Minibinder variants against an ArpU family phage regulator, worked through one at a time

The target is an ArpU family phage packaging/lysis transcriptional regulator from Lactobacillales, and the sequence shown may be a single domain of it.

Target sequence: MLFDVSKYEVPSSNQIDIEKTTYNVGVFLKTYKSARNRVGEPSEPKTTTTFSLIPPTFSNQFNSTVENIVISNEEAIEEFNHLHNLFKRGMAGIEHPFKPDVTIRRKKIFFNRYVKGESIEAISYQVNHHRNVVSEESIEALVQFANALELTIKK

The starting design is a minibinder of 87 residues built from three helices.

Starting design: SPFQSDKELLRSLLGEDEDLSPAEYIERRIRRLAAKHQEFRRDAAEIRRALRSGRISPEERRAAREALRLIYERMRSIEAQIAALRQ

Predicted starting complex, target first:
């Protein structure tokens, strides 16, 4: 199809399925964290296993563990960079229209709740706000993150 | 950096907001809304060119017209948001 009309549809806030949207965001965050972990180890020991950080060598054929590891590492880095840019875009979508301190609080709540997996109770203590406020803002932040990445699901 | 801990990552994400005055925060919001508005304006122009070409099927023409209607609704909403931020 030449034109994707759904690209331009705006779901009303009352039309969003929070449970399915949370699941979609969860799948994205799991994928992102997995990609981050694959590339997040500082490499390099001065003495290494045979598979770390050896520069690629030219080969006519798909070959030994060294060249396979290098090819896989480049693909892992590219995947992480792509997912990291999406994660940053999602985080940038979390905002209050007027109040930067509320924006900061929502980002903290979202990150601690959905990226770090902390309980509402733990976060409530950390941000010094009642559980109801933290719960409501976590959902608002989730929806904003999902909207920025087009991960929302309508009822 | 691909090696950021959660603490370093969160600090980096928050730093962009913590360094802004309320006025700078509003101006950044306006800039981001204006950029999205420009993106939709470009999309609409492309769709209008396709409609004028006569090279699309009747089904594609209907989809193109509906997309334009939705784009203009999105653009009007952005204009209202910017106006509210400038009050």
């Amino acid at each position: 199809m030449l034109f994707d009309v759904s690209k331009y549809e705006v779901p009303s806030s009352n039309q969003i399925d929070i449970e399915k949207t949370t699941y979609n965001v969860g799948v994205f965050l799991k994928t992102y964290k997995s990609a981050r972990n694959r590339v997040g180890e500082p490499s390099e020991p001065k003495t290494t296993t045979t598979f770390s950080l050896i520069p690629p060598t030219f080969s006519n054929q798909f070959n030994s563990t060294v060249e396979n590891i290098v090819i896989s590492n480049e693909e892992a880095i590219e995947e992480f960079n792509h997912l990291h840019n999406l994660f940053k875009r999602g985080m940038a979508g979390i905002e209050h229209p007027f109040k930067p301190d509320v924006t900061i609080r929502r980002k903290k709540i979202f990150f601690n709740r959905y990226v770090k997996g902390e309980s509402i109770e733990a976060i409530s203590y950390q941000v010094n706000h009642h559980r109801n406020v933290v719960s409501e803002e976590s959902i608002e932040a989730l929806v904003q993150f999902a909207n920025a990445l087009e991960l929302t699901i309508k009822k | 950096s691909p090696f950021q801990s959660d603490k370093e990552l969160l600090r980096s994400l928050l730093g962009e907001d913590e360094d802004l005055s309320p006025a700078e925060y509003i101006e950044r919001r306006i800039r981001r809304l204006a950029a999205k508005h420009q993106e939709f304006r470009r999309d609409a122009a492309e769709i209008r060119r396709a409609l004028r070409s006569g090279r699309i099927s009747p089904e594609e023409r209907r989809a193109a017209r509906e997309a334009l209607r939705l784009i203009y609704e999105r653009m009007r909403s952005i204009e209202a948001q910017i106006a509210a931020l400038r009050q």

Its first helix lies against helical parts of the target. There the binder's Leu9, Leu10 and Leu13 meet the target's Phe111, Leu14 rests on Ile104, Lys107 and Lys108, Asp6 forms a salt bridge with Arg36, and Asp17 forms one with Lys107. At the start of the second helix, Tyr25 and Arg29 grip the target loop around His96 and Pro97. Further along, Phe40, Asp43 and the third helix's Leu70 and Ile71 gather around the target's Tyr8. Structures and effects alike are computed, not measured: every effect reported here rests on how a structure prediction model scores the interface. Each variant is compared with the parent, the best design so far.

What happens when leucine 10 becomes lysine and, in a loop, isoleucine 56 becomes proline? The variant comes out far behind in the prediction, so the parent stays. Leu10 sits against the target's Phe111; Lys10 still touches it and adds a hydrogen bond to Asn112. Pro56 loses the slight contact Ile56 had with Leu2 and Phe3. Perhaps a charged side chain suits greasy Phe111 less well than leucine, though the two substitutions are not separated.

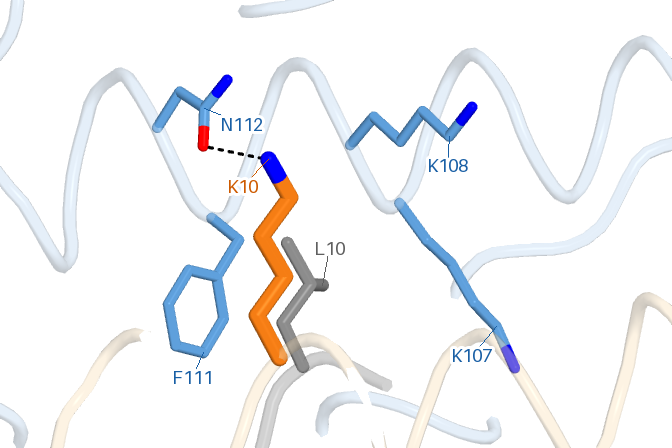
Leucine 10 to lysine, with the old side chain in gray, the new one in orange and the target's Lys107, Lys108, Phe111 and Asn112 in blue. These views use one predicted model apiece and draw its polar contacts as dashes; only those that persist from model to model count as bonds in the text.

What if, in the second helix, tyrosine 25 becomes arginine and arginine 29 becomes alanine? Predicted binding is reduced, and the parent is kept. Tyr25 lies against the target's Phe98, Lys99, Pro100 and Thr103, with hydrogen bonds to Thr103 and the backbone of His96. Arg25 keeps only Pro100 and gains a salt bridge with Asp101. Arg29 pairs with the target's Glu95, while Ala29 reaches nothing. One new charge pair probably doesn't repay so many lost contacts.

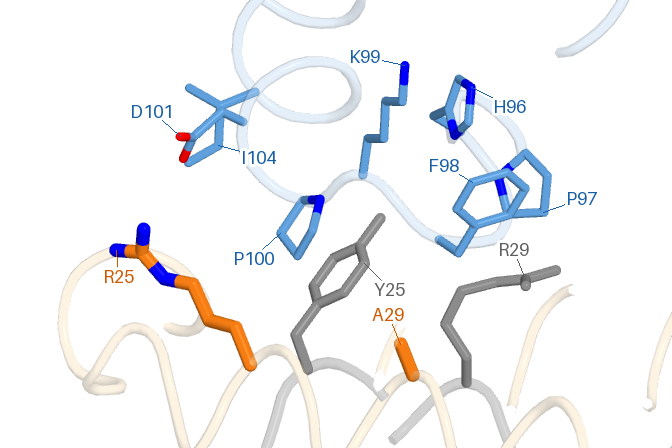
Tyrosine 25 to arginine and arginine 29 to alanine, with the target's His96, Pro97, Phe98, Lys99, Pro100, Asp101 and Ile104.

How does the complex respond to aspartate 17 to serine, in the first helix, together with glutamate 66 to tyrosine, in the third? This pair is inferior by the score and is not carried forward. Asp17 touches the target's Ile104 and forms a salt bridge with Lys107; Ser17 has only faint contact with either. Tyr66 keeps its place against Val5 and gains a hydrogen bond to Glu9. The likely cost is at position 17, where serine is small and uncharged, but the pair is untested apart.

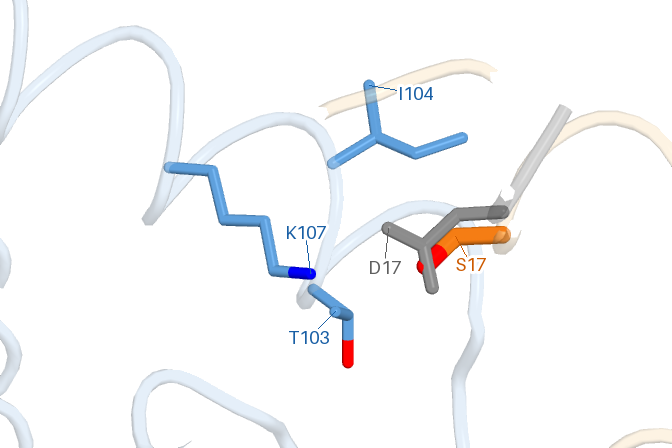
Aspartate 17 to serine, with the target's Thr103, Ile104 and Lys107.

What do glutamine 4 to asparagine, in the loop before the first helix, and leucine 14 to lysine do together? They are predicted to destabilize the complex, and the parent remains. Leu14 is snug against the target's Ile104, Lys107 and Lys108, whereas Lys14 only grazes them. Asn4 loses Gln4's slight contact with Arg36 and His84. A plausible reason is charge: lysine brings a positive group towards two target lysines.

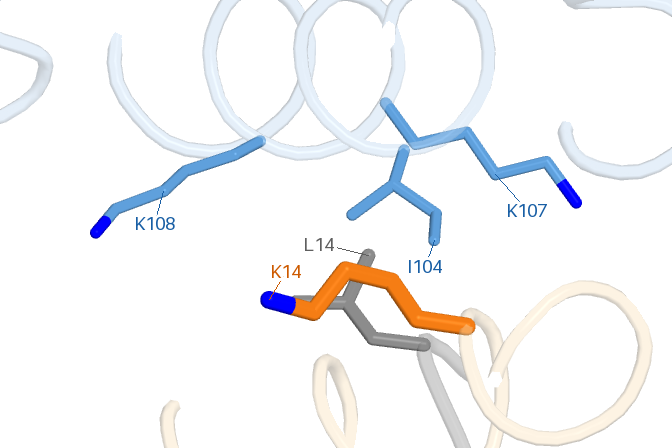
Leucine 14 to lysine, with the target's Ile104, Lys107 and Lys108.

Does it matter if phenylalanine 40 becomes tryptophan while isoleucine 56 becomes asparagine? Predicted binding is essentially unchanged, and the parent stays in place. Phe40, in the second helix, stacks its bulk against the target's Tyr8, and Trp40 does the same. Asn56 keeps a faint contact with Phe3. Both residues at position 40 are large and aromatic, which may be why the swap is tolerated.

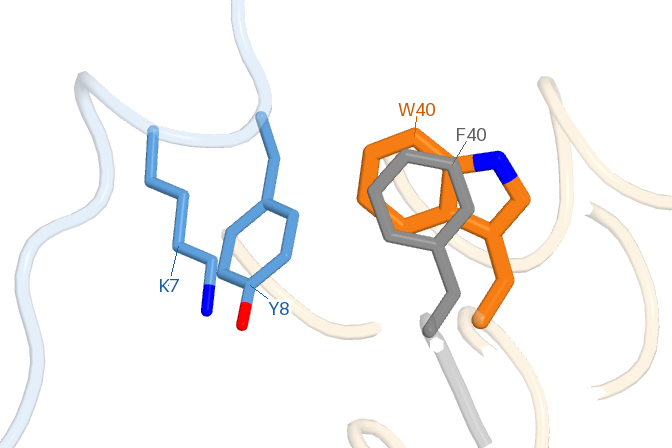
Phenylalanine 40 to tryptophan, with the target's Lys7 and Tyr8.

What follows from phenylalanine 3 to methionine, near the binder's start, and arginine 74 to methionine, in the third helix? The variant is far inferior by the score, so nothing is carried over. In the parent, Phe3 lies on the target's Gly40 and Arg74 on Val10. The variant's modelled placement is too uncertain for its new contacts to be read, so they can't explain the drop or divide it between the two positions.

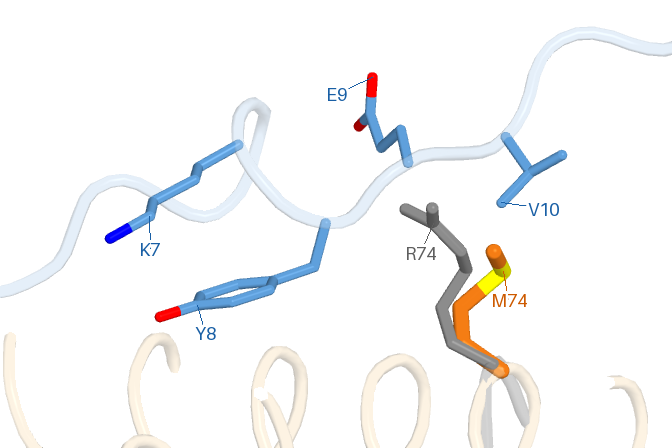
Arginine 74 to methionine, laid onto the earlier design's pose, with the target's Lys7, Tyr8, Glu9 and Val10.

And if arginine 74 becomes phenylalanine while its helix neighbour alanine 64 becomes leucine? Again the prediction puts the variant far behind, and the parent holds. Ala64 sits against the target's Phe3, and Arg74 against Val10. Here too the model doesn't settle on a trustworthy arrangement. Added bulk at either position could be hard to fit, but the contacts cannot show it.

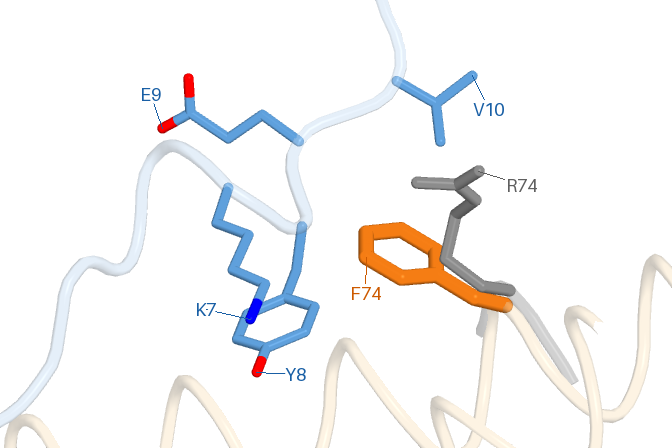
Arginine 74 to phenylalanine, laid onto the earlier design's pose, with the target's Lys7, Tyr8, Glu9 and Val10.

What is the effect of leucine 70 to phenylalanine plus arginine 74 to glutamate? The pair comes out behind in the prediction and is dropped. Phe70 keeps Leu70's contact with the target's Tyr8 and adds Glu9, but Glu74 only brushes Val10, where Arg74 had firm contact. The weakened contact at position 74 is the more likely cause, since position 70 loses nothing visible.

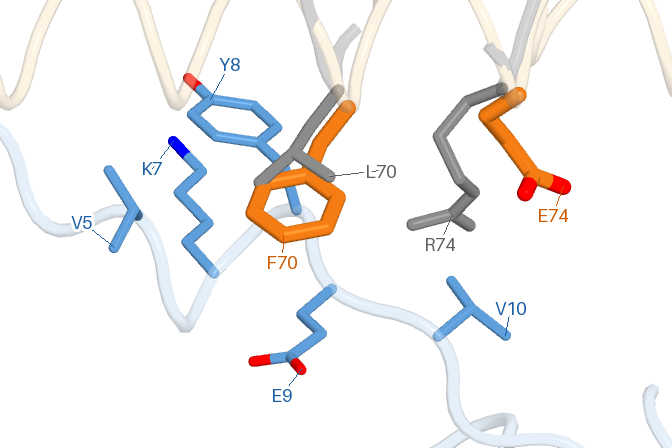
Leucine 70 to phenylalanine and arginine 74 to glutamate, with the target's Val5, Lys7, Tyr8, Glu9 and Val10.

Can the third helix take alanine 63 to threonine and alanine 67 to leucine? Predicted binding is about the same, and the parent is retained. Ala67 touches the target's Tyr8; the larger Leu67 reaches Phe3 and Val5 as well. Thr63 has the same slight contacts as Ala63. Meanwhile Leu70 loses Tyr8, Glu66 loses Val5 and Pro2 loses Val39, so the gains may simply be offset.

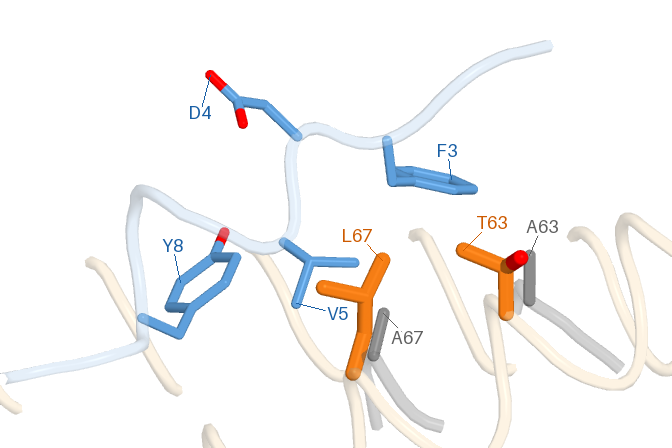
Alanine 67 to leucine and alanine 63 to threonine, with the target's Phe3, Asp4, Val5 and Tyr8.

What if phenylalanine 3 becomes tryptophan and isoleucine 71 becomes alanine? By the score this is neither better nor worse to any clear degree, and the parent is unchanged. Phe3 rests on the target's Gly40, while Trp3 rests on Arg36. Ala71 still meets Tyr8, as Ile71 did. Position 3 keeps a large aromatic side chain, which may be enough there.

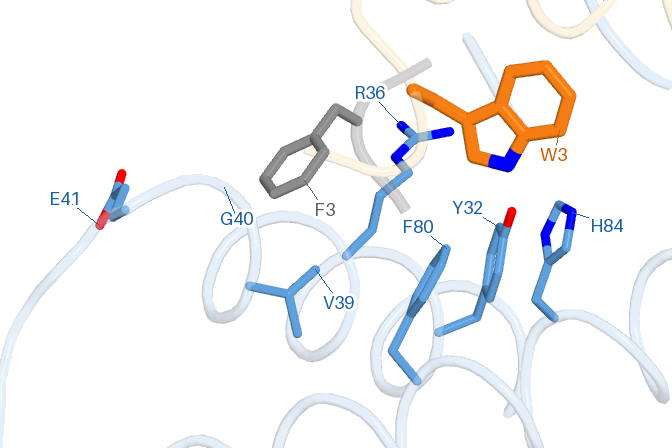
Phenylalanine 3 to tryptophan, with the target's Tyr32, Arg36, Val39, Gly40, Glu41, Phe80 and His84.

How does the design fare with aspartate 6 to asparagine, in the first helix, and leucine 85 to asparagine, near the end of the third? It comes out ahead in the prediction and becomes the new parent. Asn6 exchanges the salt bridge with the target's Arg36 for a hydrogen bond and keeps Phe111 and Lys116. Asn85 gives up Leu85's contact with Phe98 for a hydrogen bond to the backbone of Pro97. That new polar contact may help, but neither substitution can be credited alone.

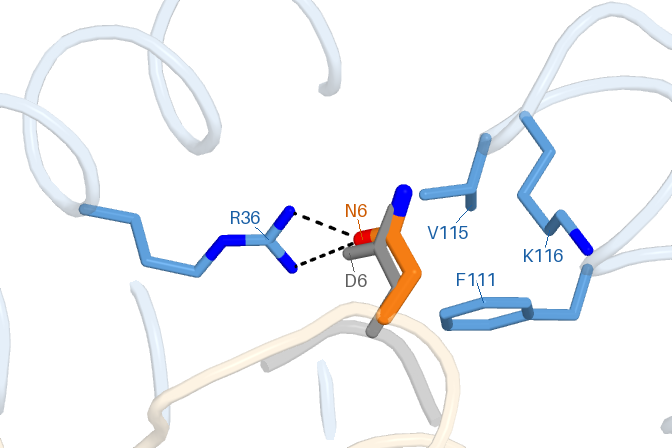
Aspartate 6 to asparagine, with the target's Arg36, Phe111, Val115 and Lys116.

On this new parent, what do leucine 10 to methionine and isoleucine 47 to lysine change? Predicted binding stays level, so the parent is kept. Met10 holds the target's Phe111 and also reaches Lys108. Lys47, in the second helix, keeps Ile47's contact with Phe3 and adds a hydrogen bond to Tyr8. Methionine, like leucine, is uncharged and greasy, which plausibly suits Phe111.

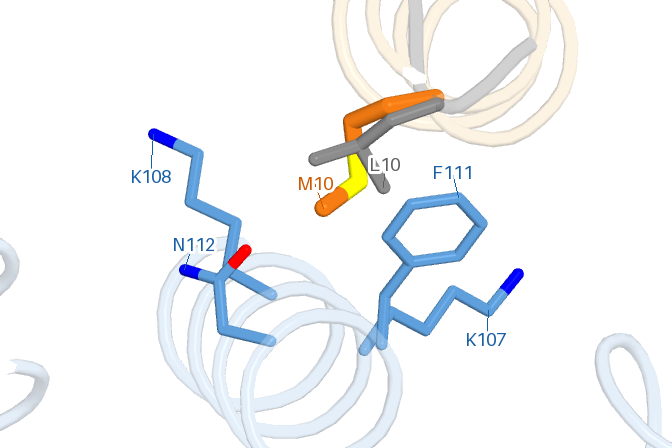
Leucine 10 to methionine, with the target's Lys107, Lys108, Phe111 and Asn112.

Does the new parent respond differently to tyrosine 25 to arginine with arginine 29 to alanine? This time the pair is predicted to destabilize the complex by a wide margin, and it is left out. Arg25 has only slight contact with the target's Pro100, Asp101 and Ile104, without the earlier salt bridge. Ala29 touches Pro100 but cannot pair with Glu95. Asp17 also loses its salt bridge with Lys107. Losing tyrosine's broad contact and arginine's charge pairing together probably accounts for much of this.

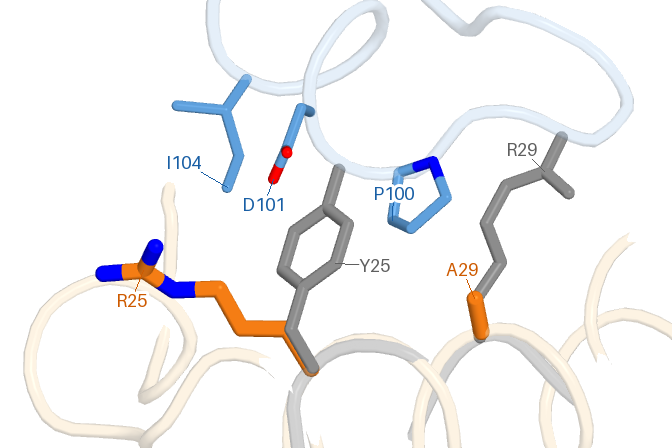
Tyrosine 25 to arginine and arginine 29 to alanine, with the old binder laid onto the new pose and the target's Pro100, Asp101 and Ile104.

What if tyrosine 25 becomes asparagine instead, with arginine 74 to valine? The variant falls far behind in the prediction, and the parent stands. Tyr25 has the contacts described before, and in this parent Arg74 adds a hydrogen bond to the backbone of the target's Tyr8 to its contact with Val10. The variant's pose is not predicted reliably, so its contacts offer no explanation. Asparagine is, however, much smaller than tyrosine and not aromatic.

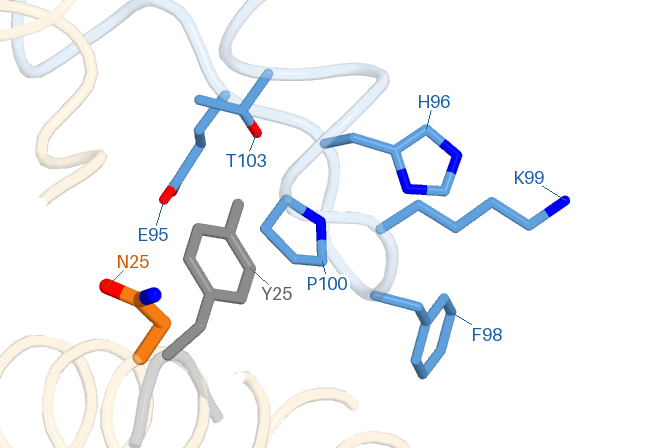
Tyrosine 25 to asparagine, laid onto the earlier design's pose, with the target's Glu95, His96, Phe98, Lys99, Pro100 and Thr103.

What do aspartate 17 to threonine and glutamate 60 to leucine, in the third helix, do as a pair? Predicted binding is improved, and this variant becomes the parent. Thr17 gives up the salt bridge with the target's Lys107 but sits against both Pro100 and Ile104. Leu60 has only a faint contact with Phe3, much as Glu60 did. Threonine's methyl group may suit this greasy patch, though the pair is not split.

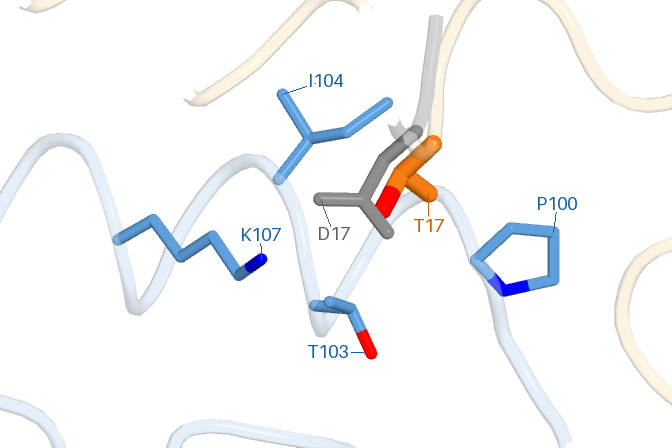
Aspartate 17 to threonine, with the target's Pro100, Thr103, Ile104 and Lys107.

What happens if threonine 17 returns to aspartate and arginine 74 becomes histidine? The result is far inferior by the score, and the parent is retained. The binder settles differently on the target: Asp17 has no steady contact, and His74 only skims Val70 and Asn73 rather than holding Tyr8 and Val10. Phe3 also loses Gly40. With both substitutions made at once and the whole pose altered, no single cause can be named.

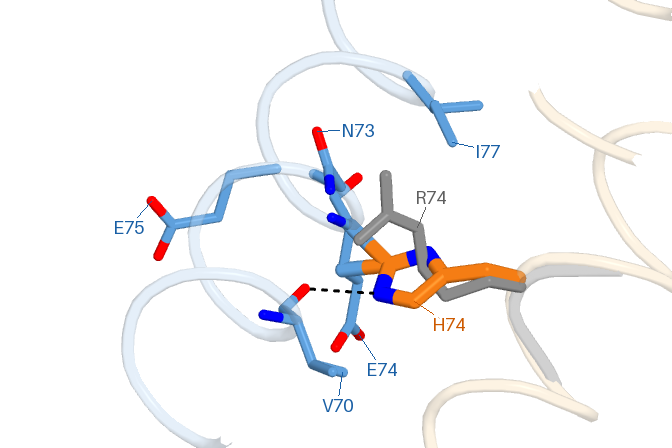
Arginine 74 to histidine, with the old binder laid onto the new pose and the target's Val70, Asn73, Glu74, Glu75 and Ile77.

The best design overall is therefore the parent carrying asparagine 6, threonine 17, leucine 60 and asparagine 85. It is far ahead of the starting design in the prediction, and its modelled interface is confident.

Final design: SPFQSNKELLRSLLGETEDLSPAEYIERRIRRLAAKHQEFRRDAAEIRRALRSGRISPELRRAAREALRLIYERMRSIEAQIAANRQ

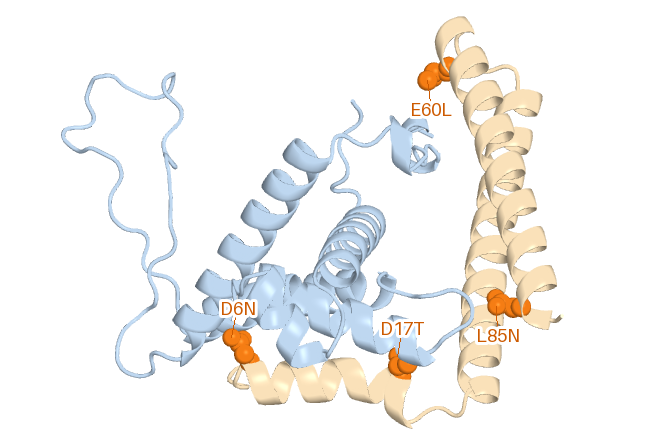
The whole final complex, with the target in pale blue, the binder in pale orange and the side chains that differ from the start as orange spheres.

What, then, does this target want from a binder? Along the first helix, the predictions favor greasy, uncharged side chains facing Phe111, Ile104 and the lysines beside it. Leucine or methionine serves at position 10, while lysine at 10 or 14 appears only in variants that fall behind. Position 6 does well with a polar side chain that can reach Arg36. At 17, threonine is part of an improved pair, and the pairs with serine or a return to aspartate score worse.

At the loop around His96 to Pro100, the predictions favor keeping Tyr25, a broad aromatic that also forms hydrogen bonds, and Arg29, which pairs with Glu95. Every variant that replaces Tyr25 loses ground, though always with a second substitution. Asparagine 85 adds a promising polar contact with the same loop.

Around Tyr8, large aromatics work at position 40, and positions 67 and 71 tolerate a change of size. Position 3 accepts phenylalanine or tryptophan. Arg74 is best left alone: methionine, phenylalanine, glutamate, valine and histidine all appear in variants that score worse, although none was tried by itself. Above all, the predictions advise against placing positive charge beside Lys107 and Lys108, and against trading a side chain with many contacts for one with few.